# Reshaping a nanobody against a VOC family protein

The target is a VOC family protein from Ignavibacteria, possibly a single domain of it. The site is mostly β-strand, with adjoining loops, and mixes hydrophobic side chains with polar and charged ones. The binder is a 116-residue nanobody. All structures and binding effects described here come from computation rather than experiment.

Target sequence: MKNIKLLTSDSFEEVVAWYSKELGEFDVDHQEKGSQALWSKETDDGIFQAATITTIFAPAGKVAIILVKGKTGR

Starting nanobody: EVQLVESGGGLVQAGGSLRLFCAASGFTFGDYYDAWLRQAPGKRREWVALINPEGLTLYADSVKDRFTISRDNAKNTVSLQMNSLKPEDTAIYFCARFGIDEPILWGQGTQVTVSS

Modelled complex:
């Protein structure tokens, strides 16, 4: 499975809204150094999925989206 | 293959501190993220802290200003300094590592219990 990193010029709020339609509610937090939204899910058969949407890991004017999928290792 | 092993968990009173360690055995090629997550009883595994390949850090709001993630490349370790602990911090803490072309790898977890 491959993880994905994307950069976009869309606003943090627009990106969070779009991914919330696909994934459900994110834990959203605004900090002094930037904004972040975290989502994760673990299936009964041990598949972990996570989405991180943040301005903190992105260049100015961009939003980073980091998608992770993999086994929990148990 | 890389293996991750957590240590440093235990029982501590509220207001106390603990430092967790994650030792990586083996090589990780390329850029990678290191993270700490936690799982309280009956809850999903949740992000606590994340450090990107460039060393920038990101923290859950509930632990901001109390916890610090650090990476020591020479020792191939990641640590989590936890200060001002609260009973709500009680959980199994997992370290994790992933890259864009590398699947997420997990440690076995270490229990942290904070008593009031």
């Amino acid at each position: 499975m491959k993880n994905i990193k994307l950069l976009t010029s869309d606003s943090f709020e627009e990106v969070v809204a779009w991914y919330s339609k696909e994934l459900g509610e994110f834990d959203v937090d605004h900090q002094e150094k930037g904004s972040q939204a975290l989502w994760s899910k673990e299936t009964d058969d041990g598949i972990f999925q996570a989405a991180t949407i943040t301005t903190i890991f992105a260049p100015a004017g961009k939003v980073a989206i980091i998608l992770v999928k993999g086994k929990t290792g148990r | 293959e890389v293996q991750l092993v957590e240590s440093g968990g235990g029982l501590v009173q509220a207001g106390g501190s603990l430092r967790l360690f994650c030792a990586a055995s083996g090589f990780t090629f390329g850029d990678y993220y290191d993270a700490w997550l936690r799982q309280a009883p009956g809850k999903r595994r949740e992000w606590v802290a994340l450090i990107n390949p460039e060393g920038l850090t990101l923290y859950a709001d509930s632990v901001k200003d109390r916890f610090t993630i650090s990476r020591d490349n020479a020792k191939n370790t990641v640590s989590l300094q936890m200060n001002s602990l609260k009973p709500e911090d009680t959980a199994i803490y997992f370290c994790a590592r992933f890259g864009i072309d590398e699947p997420i790898l997990w440690g076995q977890g270490t229990q942290v219990t904070v008593s009031s």

Numbering runs sequentially along each chain and follows no antibody scheme. Initially, the nanobody's CDR2 gathers around target Phe57, CDR3 reaches target Asn3, Lys5 and Val68, and the framework covers target Leu38 and Phe48. Every mutation is in the nanobody, and each trial is compared with the reference, the best design up to that point.

## Trial 1: L58I

Leu58 in CDR2 lies against target Gln36, Thr54 and Phe57. With isoleucine there, predicted binding is stronger, and this becomes the reference. Ile58 keeps Phe57 and trades the other partners for target Ile56, while framework Arg45 picks up target Phe48. Branching closer to the backbone may fit this hydrophobic loop better.

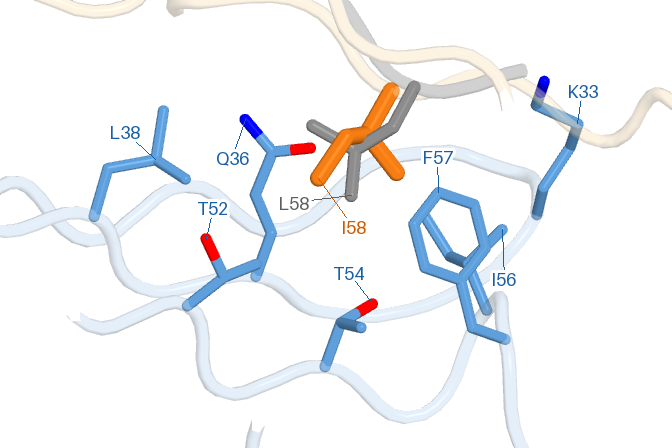
L58I near target Gln36, Ile56 and Phe57, with the old side chain gray, the new one orange and target residues blue. The close-ups each come from a single predicted structure, whose polar contacts are dashed; the text goes by what most predictions agree on, which may be fewer bonds.

## Trial 2: T57W + Y59L

In CDR2, Thr57 hydrogen-bonds to target Lys33 through both backbone and side chain, and the Tyr59 backbone bonds to target Gln36. The pair gives stronger predicted binding, and both mutations are carried forward. The backbone bonds survive, Trp57 rests against Lys33, and nanobody Leu50 gains target Thr52. An indole suits the aliphatic stretch of a lysine, though its contribution cannot be separated from that of Leu59.

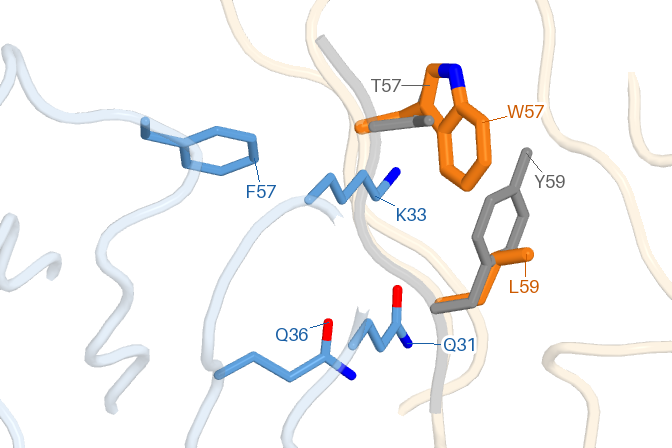
T57W + Y59L beside target Lys33 and Gln36.

## Trial 3: F98G

Phe98 in CDR3 covers target Ile66 and Val68. Predicted binding is far weaker with glycine, and no reliable binding mode emerges. Removing the ring probably uncovers this hydrophobic patch and loosens the loop.

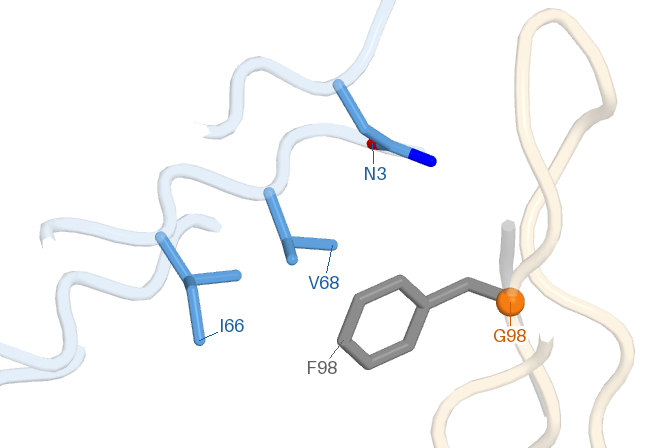
F98G overlaid on the earlier design's pose, near target Ile66 and Val68.

## Trial 4: G30R + I100S + I104A

Gly30 in CDR1 has no consistent partner. In CDR3, Ile100 contacts target Ile4 and Lys5, and Ile104 contacts target Phe48, Val68 and Gly70. The combination makes predicted binding much weaker, leaving the complex poorly defined. Trimming both isoleucines plausibly costs hydrophobic burial, although Arg30 may contribute.

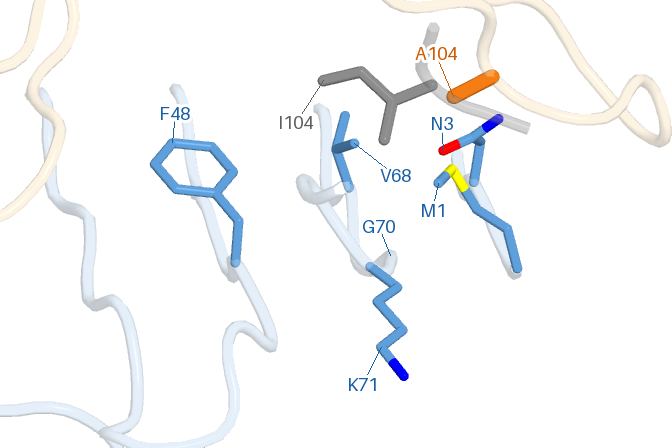
I104A among target Phe48, Val68 and Gly70.

## Trial 5: W57R + I100H + P103Q

Trp57 leans on target Lys33 and Ile100 on target Ile4 and Lys5, while Pro103 in CDR3 only grazes target Asn3. Predicted binding comes out far weaker. Arg57 retains just the backbone bond, His100 merely brushes Asn3, and Gln103 finds no lasting partner. Lost packing beside the lysines, and a positive charge next to Lys33, are likely contributors.

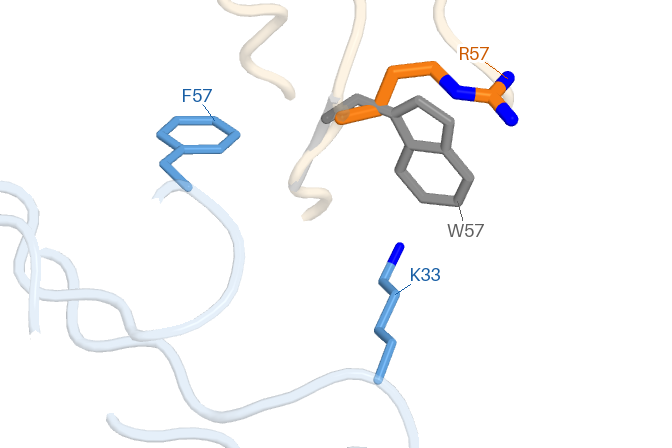
W57R beside target Lys33 and Phe57.

## Trial 6: N52K + I100L

Asn52 in CDR2 sits against target Phe57, and Ile100 against target Ile4 and Lys5. Much weaker predicted binding follows, with no dependable placement of the nanobody. Lysine may be too long for the space beside Phe57, but the altered branching at 100 could also matter.

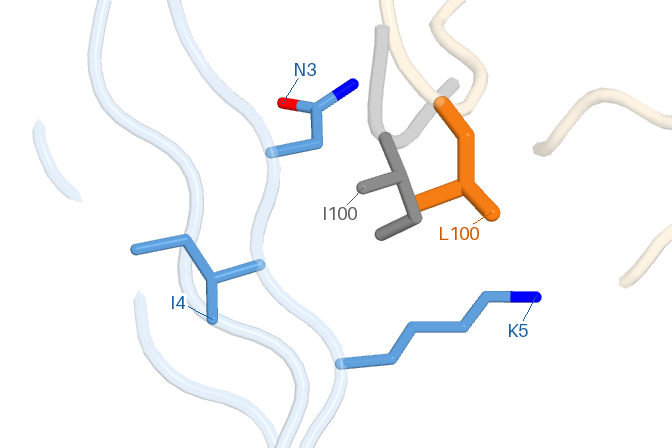
I100L near target Asn3, Ile4 and Lys5.

## Trial 7: N52R + G99M

Asn52 touches target Phe57, and the backbone of Gly99 in CDR3 hydrogen-bonds to target Asn3. Together the mutations leave predicted binding far weaker and the docking uncertain. Both add bulk, and the parallel with the previous trial casts suspicion on a long, charged residue at 52.

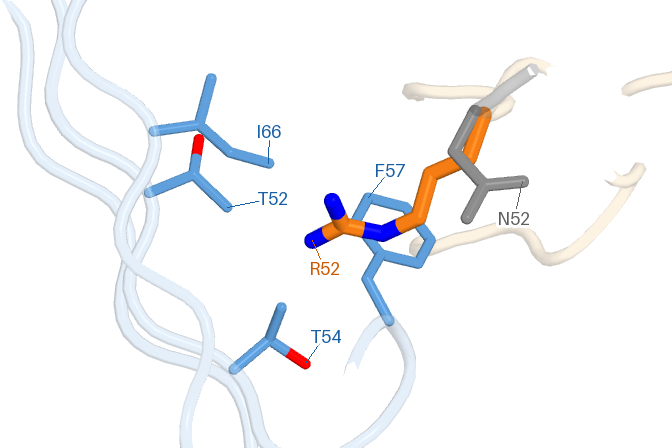
N52R overlaid on the earlier design's pose, near target Thr52, Phe57 and Ile66.

## Trial 8: Y33F + L56W + I104H

Tyr33 in CDR1 contacts target Phe57 and Ile66, Leu56 in CDR2 contacts Phe57, and Ile104 spans target Phe48, Val68 and Gly70. Predicted binding is much weaker, and the complex has no trustworthy arrangement. Polar histidine seems a poor match for the surface under 104, but the missing hydroxyl or the bulky tryptophan could equally be responsible.

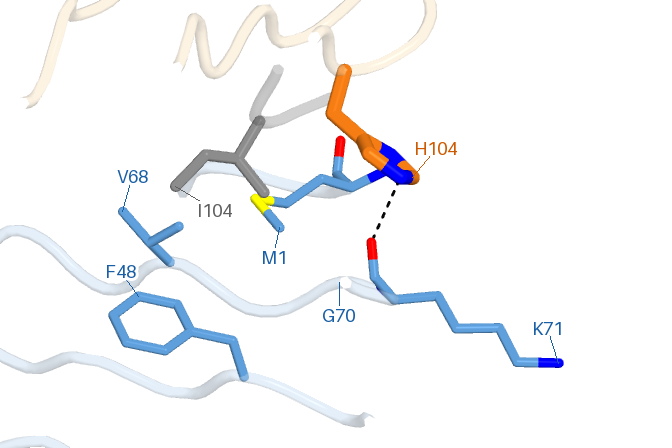
I104H among target Phe48, Val68 and Gly70.

## Trial 9: W57T + I100S

Trp57 lies along target Lys33, and Ile100 meets target Ile4 and Lys5. With the smaller residues, predicted binding is weaker. Thr57 keeps only the backbone bond and Ser100 scarcely reaches target Asn3; nanobody Leu50 also loses target Thr52, and Ile58 shifts from target Ile56 to Thr54. Reduced packing probably explains the decline. Since a defined complex survives, I100S alone is unlikely to account for trial 4.

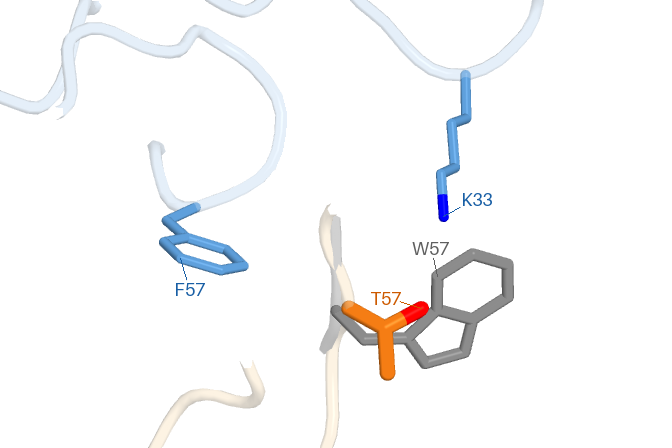
W57T beside target Lys33 and Phe57.

## Trial 10: L56D + I58L + I100P

Leu56 touches target Phe57, Ile58 touches target Gln36, Ile56 and Phe57, and Ile100 touches target Ile4 and Lys5. This set gives weaker predicted binding. Asp56 stays on Phe57, Leu58 exchanges Ile56 for target Thr54, and Pro100 only skims target Lys2 and Asn3. Undoing the favorable mutation of trial 1 and losing the packing at 100 may both count.

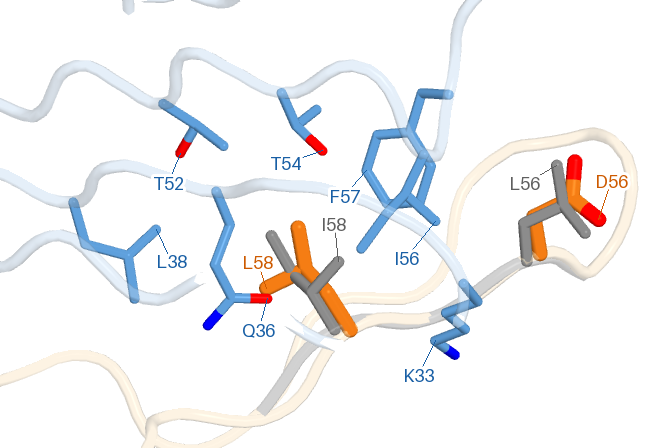
I58L + L56D near target Thr54, Ile56 and Phe57.

## Trial 11: L56D

Here Leu56, which contacts target Phe57, changes alone. Predicted binding is essentially unchanged, and the reference stays. Asp56 still meets the ring, although framework Arg45 loses its salt bridge to target Glu42. Position 56 apparently need not be hydrophobic, which points to the other mutations in trial 10.

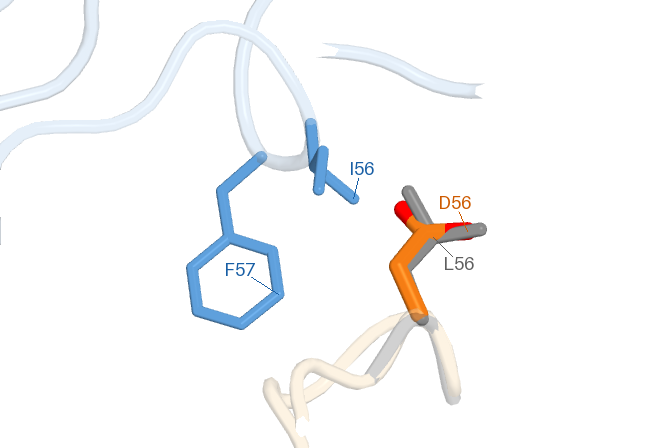
L56D near target Ile56 and Phe57.

## Trial 12: L50M + P53Y + L56D

Within CDR2, Leu50 contacts target Thr52 and Phe57, Pro53 has no regular partner, and Leu56 contacts Phe57. Predicted binding is stronger, so all three mutations enter the reference.

Met50 keeps its partners and extends to target Ile66, Asp56 remains on Phe57, and Tyr53 makes no persistent contact. Elsewhere, nanobody Tyr33 gains packing and a hydrogen bond with target Lys5, and Arg44 bonds to the target Glu42 backbone. In exchange, nanobody Phe98 loses Ile66, Ile104 loses Phe48, and Asp61 stops packing against target Asp29. Methionine's flexible reach is an attractive explanation, but Tyr53 could act indirectly by reshaping the loop.

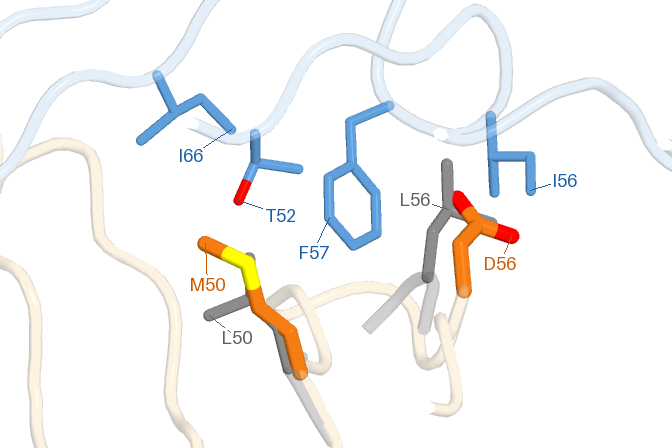
L50M + L56D near target Thr52, Phe57 and Ile66.

## Trial 13: I58S + F98V + E102N

Ile58 now nestles among target Gln36, Leu38, Thr54, Ile56 and Phe57. In CDR3, Phe98 covers target Val68, and the Glu102 backbone bonds to target Asn3. The result is far weaker predicted binding, without a credible docked structure. Shrinking hydrophobic side chains in separate loops probably removes too much packing; the role of Asn102 is unresolved.

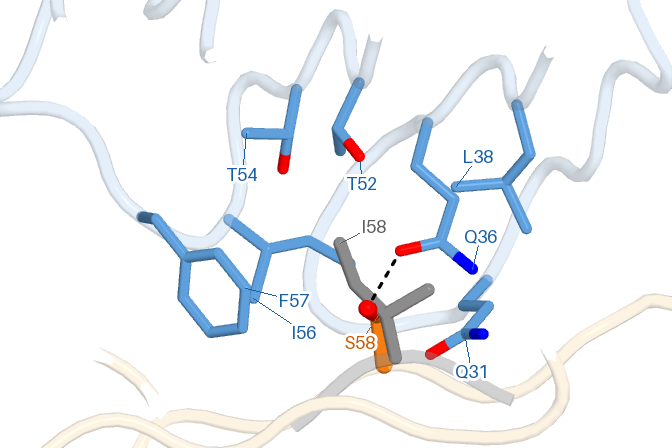
I58S among target Gln36, Leu38, Thr54, Ile56 and Phe57.

## Trial 14: L59M + G99K

Leu59 and Gly99 use their backbones to bond to target Gln36 and Asn3, respectively. Predicted binding stays about level, and neither mutation is kept. Both bonds persist, while nanobody Pro103 gains a backbone bond to Asn3 and Ile104 loses target Gly70. Main-chain contacts plausibly allow some side-chain freedom, and the tolerance of Lys99 further implicates Arg52 in trial 7.

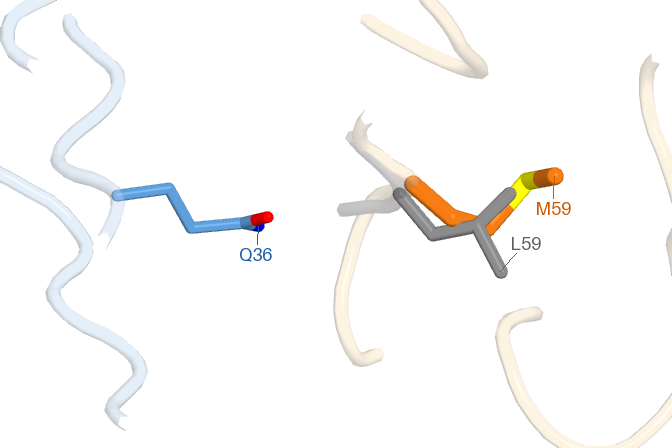
L59M beside target Gln36.

## Trial 15: D31G + N52V + I100R

Asp31 in CDR1 forms a salt bridge with target Lys5, Ile100 rests on that same lysine, and Asn52 meets target Phe57. Predicted binding becomes much weaker, with no convincing orientation. Removing an acid and adding a base around Lys5 should be electrostatically unfavorable, though Val52 may share responsibility.

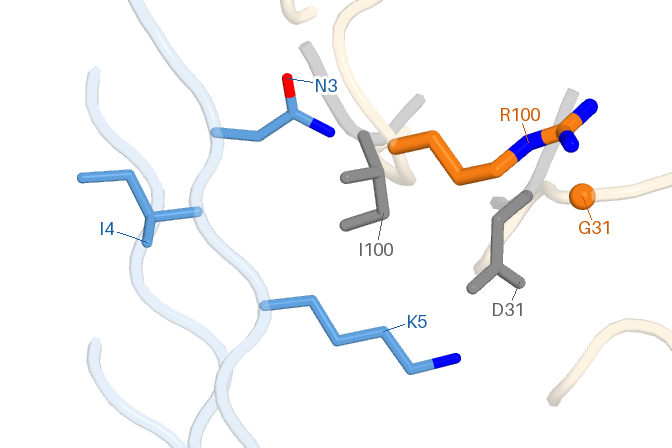
I100R + D31G near target Asn3, Ile4 and Lys5.

## Trial 16: D56L + W57T + I58L

These mutations restore starting residues where Asp56 touches target Phe57, Trp57 lines target Lys33, and Ile58 fills the space between target Gln36 and Phe57. Predicted binding is far weaker, and the model cannot place the nanobody reliably. Given the earlier indifference at 56, losing Trp57 and Ile58 is the likelier cause.

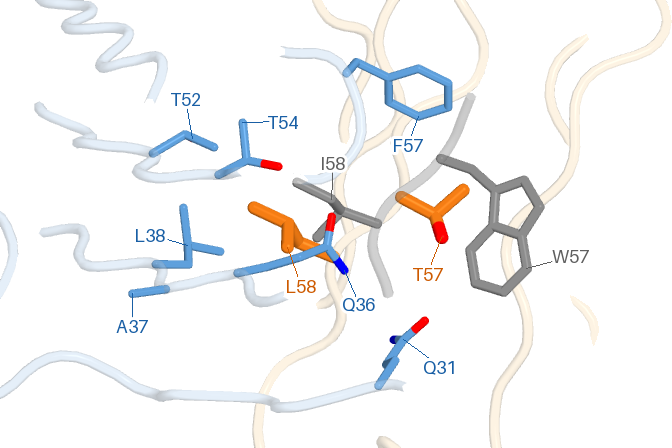
I58L + W57T near target Gln36, Leu38, Thr54 and Phe57.

## Trial 17: N52L

Asn52, against target Phe57, is the only residue changed. Leucine makes predicted binding much weaker. It still touches Phe57, but framework Arg44 loses its links to target Glu42 and Asp44, and Trp47 its bond to the target Trp39 backbone, while Arg45 gains a bond to target Ser40. The local contacts do not explain this; asparagine's polar amide may help maintain the shape of CDR2.

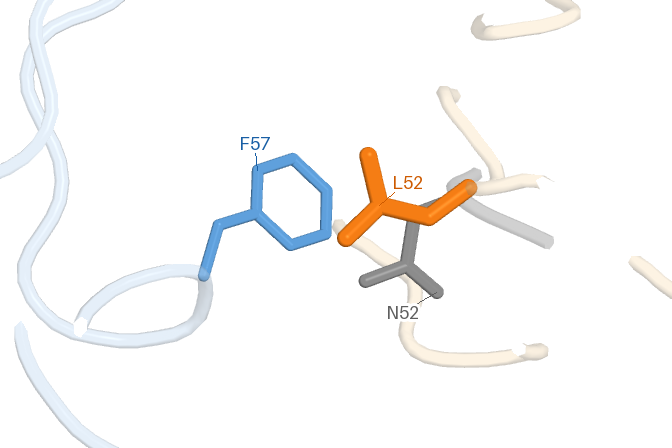
N52L beside target Phe57.

## Trial 18: I51M + D101E

Ile51 in CDR2 lightly touches target Phe57, and Asp101 in CDR3 pairs backbone to backbone with target Asn3. Predicted binding turns out far weaker. Met51 remains marginal, whereas Glu101 loses steady contact. Nanobody Tyr33 also releases target Lys5, and Arg44 its bond to Glu42, despite added packing on target Phe48 and Ile66. The longer acid may disturb the CDR3 backbone, though an effect of Met51 cannot be excluded.

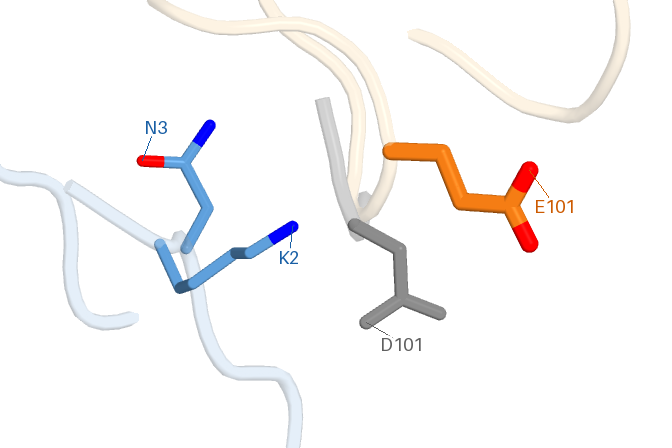
D101E near target Lys2 and Asn3.

## Trial 19: L59T + G99H

The backbones of Leu59 and Gly99 bond to target Gln36 and Asn3, respectively. With threonine and histidine, predicted binding is weaker. Both bonds remain, but nanobody Ile58 loses target Thr54. The contacts explain little here; β-branching at 59 or a ring at 99 may subtly shift the loops.

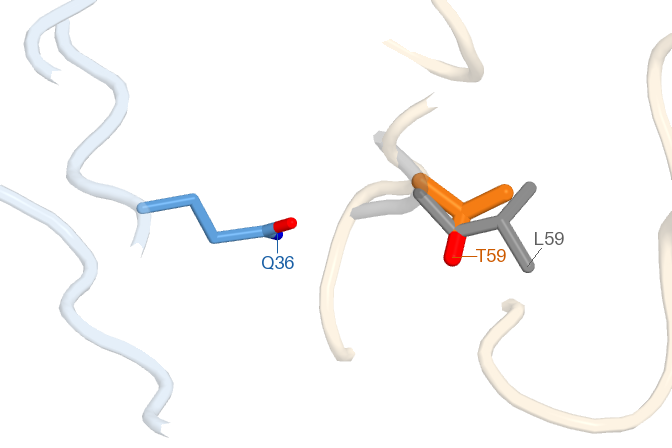
L59T beside target Gln36.

## What this target wants from a binder

The best design is that of trial 12, carrying L50M + P53Y + L56D + T57W + L58I + Y59L. Its predicted binding is far stronger than the starting nanobody's, and its interface is modelled with confidence.

Final nanobody: EVQLVESGGGLVQAGGSLRLFCAASGFTFGDYYDAWLRQAPGKRREWVAMINYEGDWILADSVKDRFTISRDNAKNTVSLQMNSLKPEDTAIYFCARFGIDEPILWGQGTQVTVSS

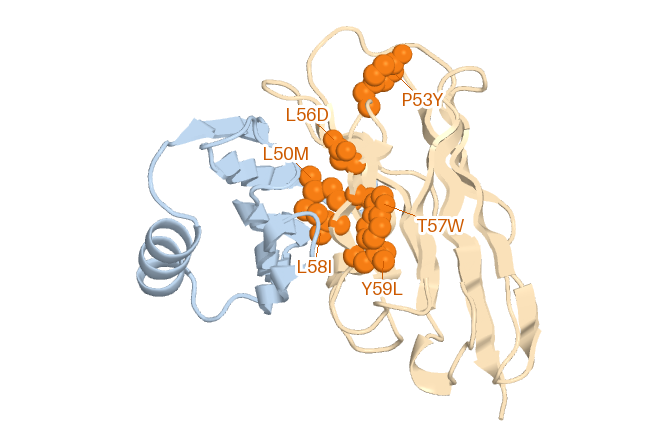
The final complex, with the target pale blue, the nanobody pale orange and side chains that differ from the start as orange spheres.

The predictions favor close packing around target Phe57: isoleucine at nanobody position 58, methionine at 50 reaching target Ile66, and tryptophan at 57 along target Lys33, the last two supported only in combinations. Asn52 is best retained, since every variant replacing it has much weaker predicted binding. Position 56 accepts leucine or aspartate.

In CDR3, they favor keeping Phe98 and Ile104 over target Val68, and the backbone bonds from Gly99, Asp101 and Glu102 to target Asn3. Target Lys5 is met by nanobody Asp31, Tyr33 and Ile100, a blend of negative charge, hydrogen bonding and packing. The framework, never mutated here, supplies Leu37, Trp47 and Trp106 over target Leu38 and Phe48, with Arg44 and Lys64 pairing with target Asp44 and Asp29.

The predictions argue against shrinking the hydrophobic side chains at 58, 98, 100 and 104, or putting arginine beside target Lys5 or Lys33, although most of that evidence comes from combined mutations. Even positions 59 and 99, which bind through the backbone, do not appear to accept every pair of side chains.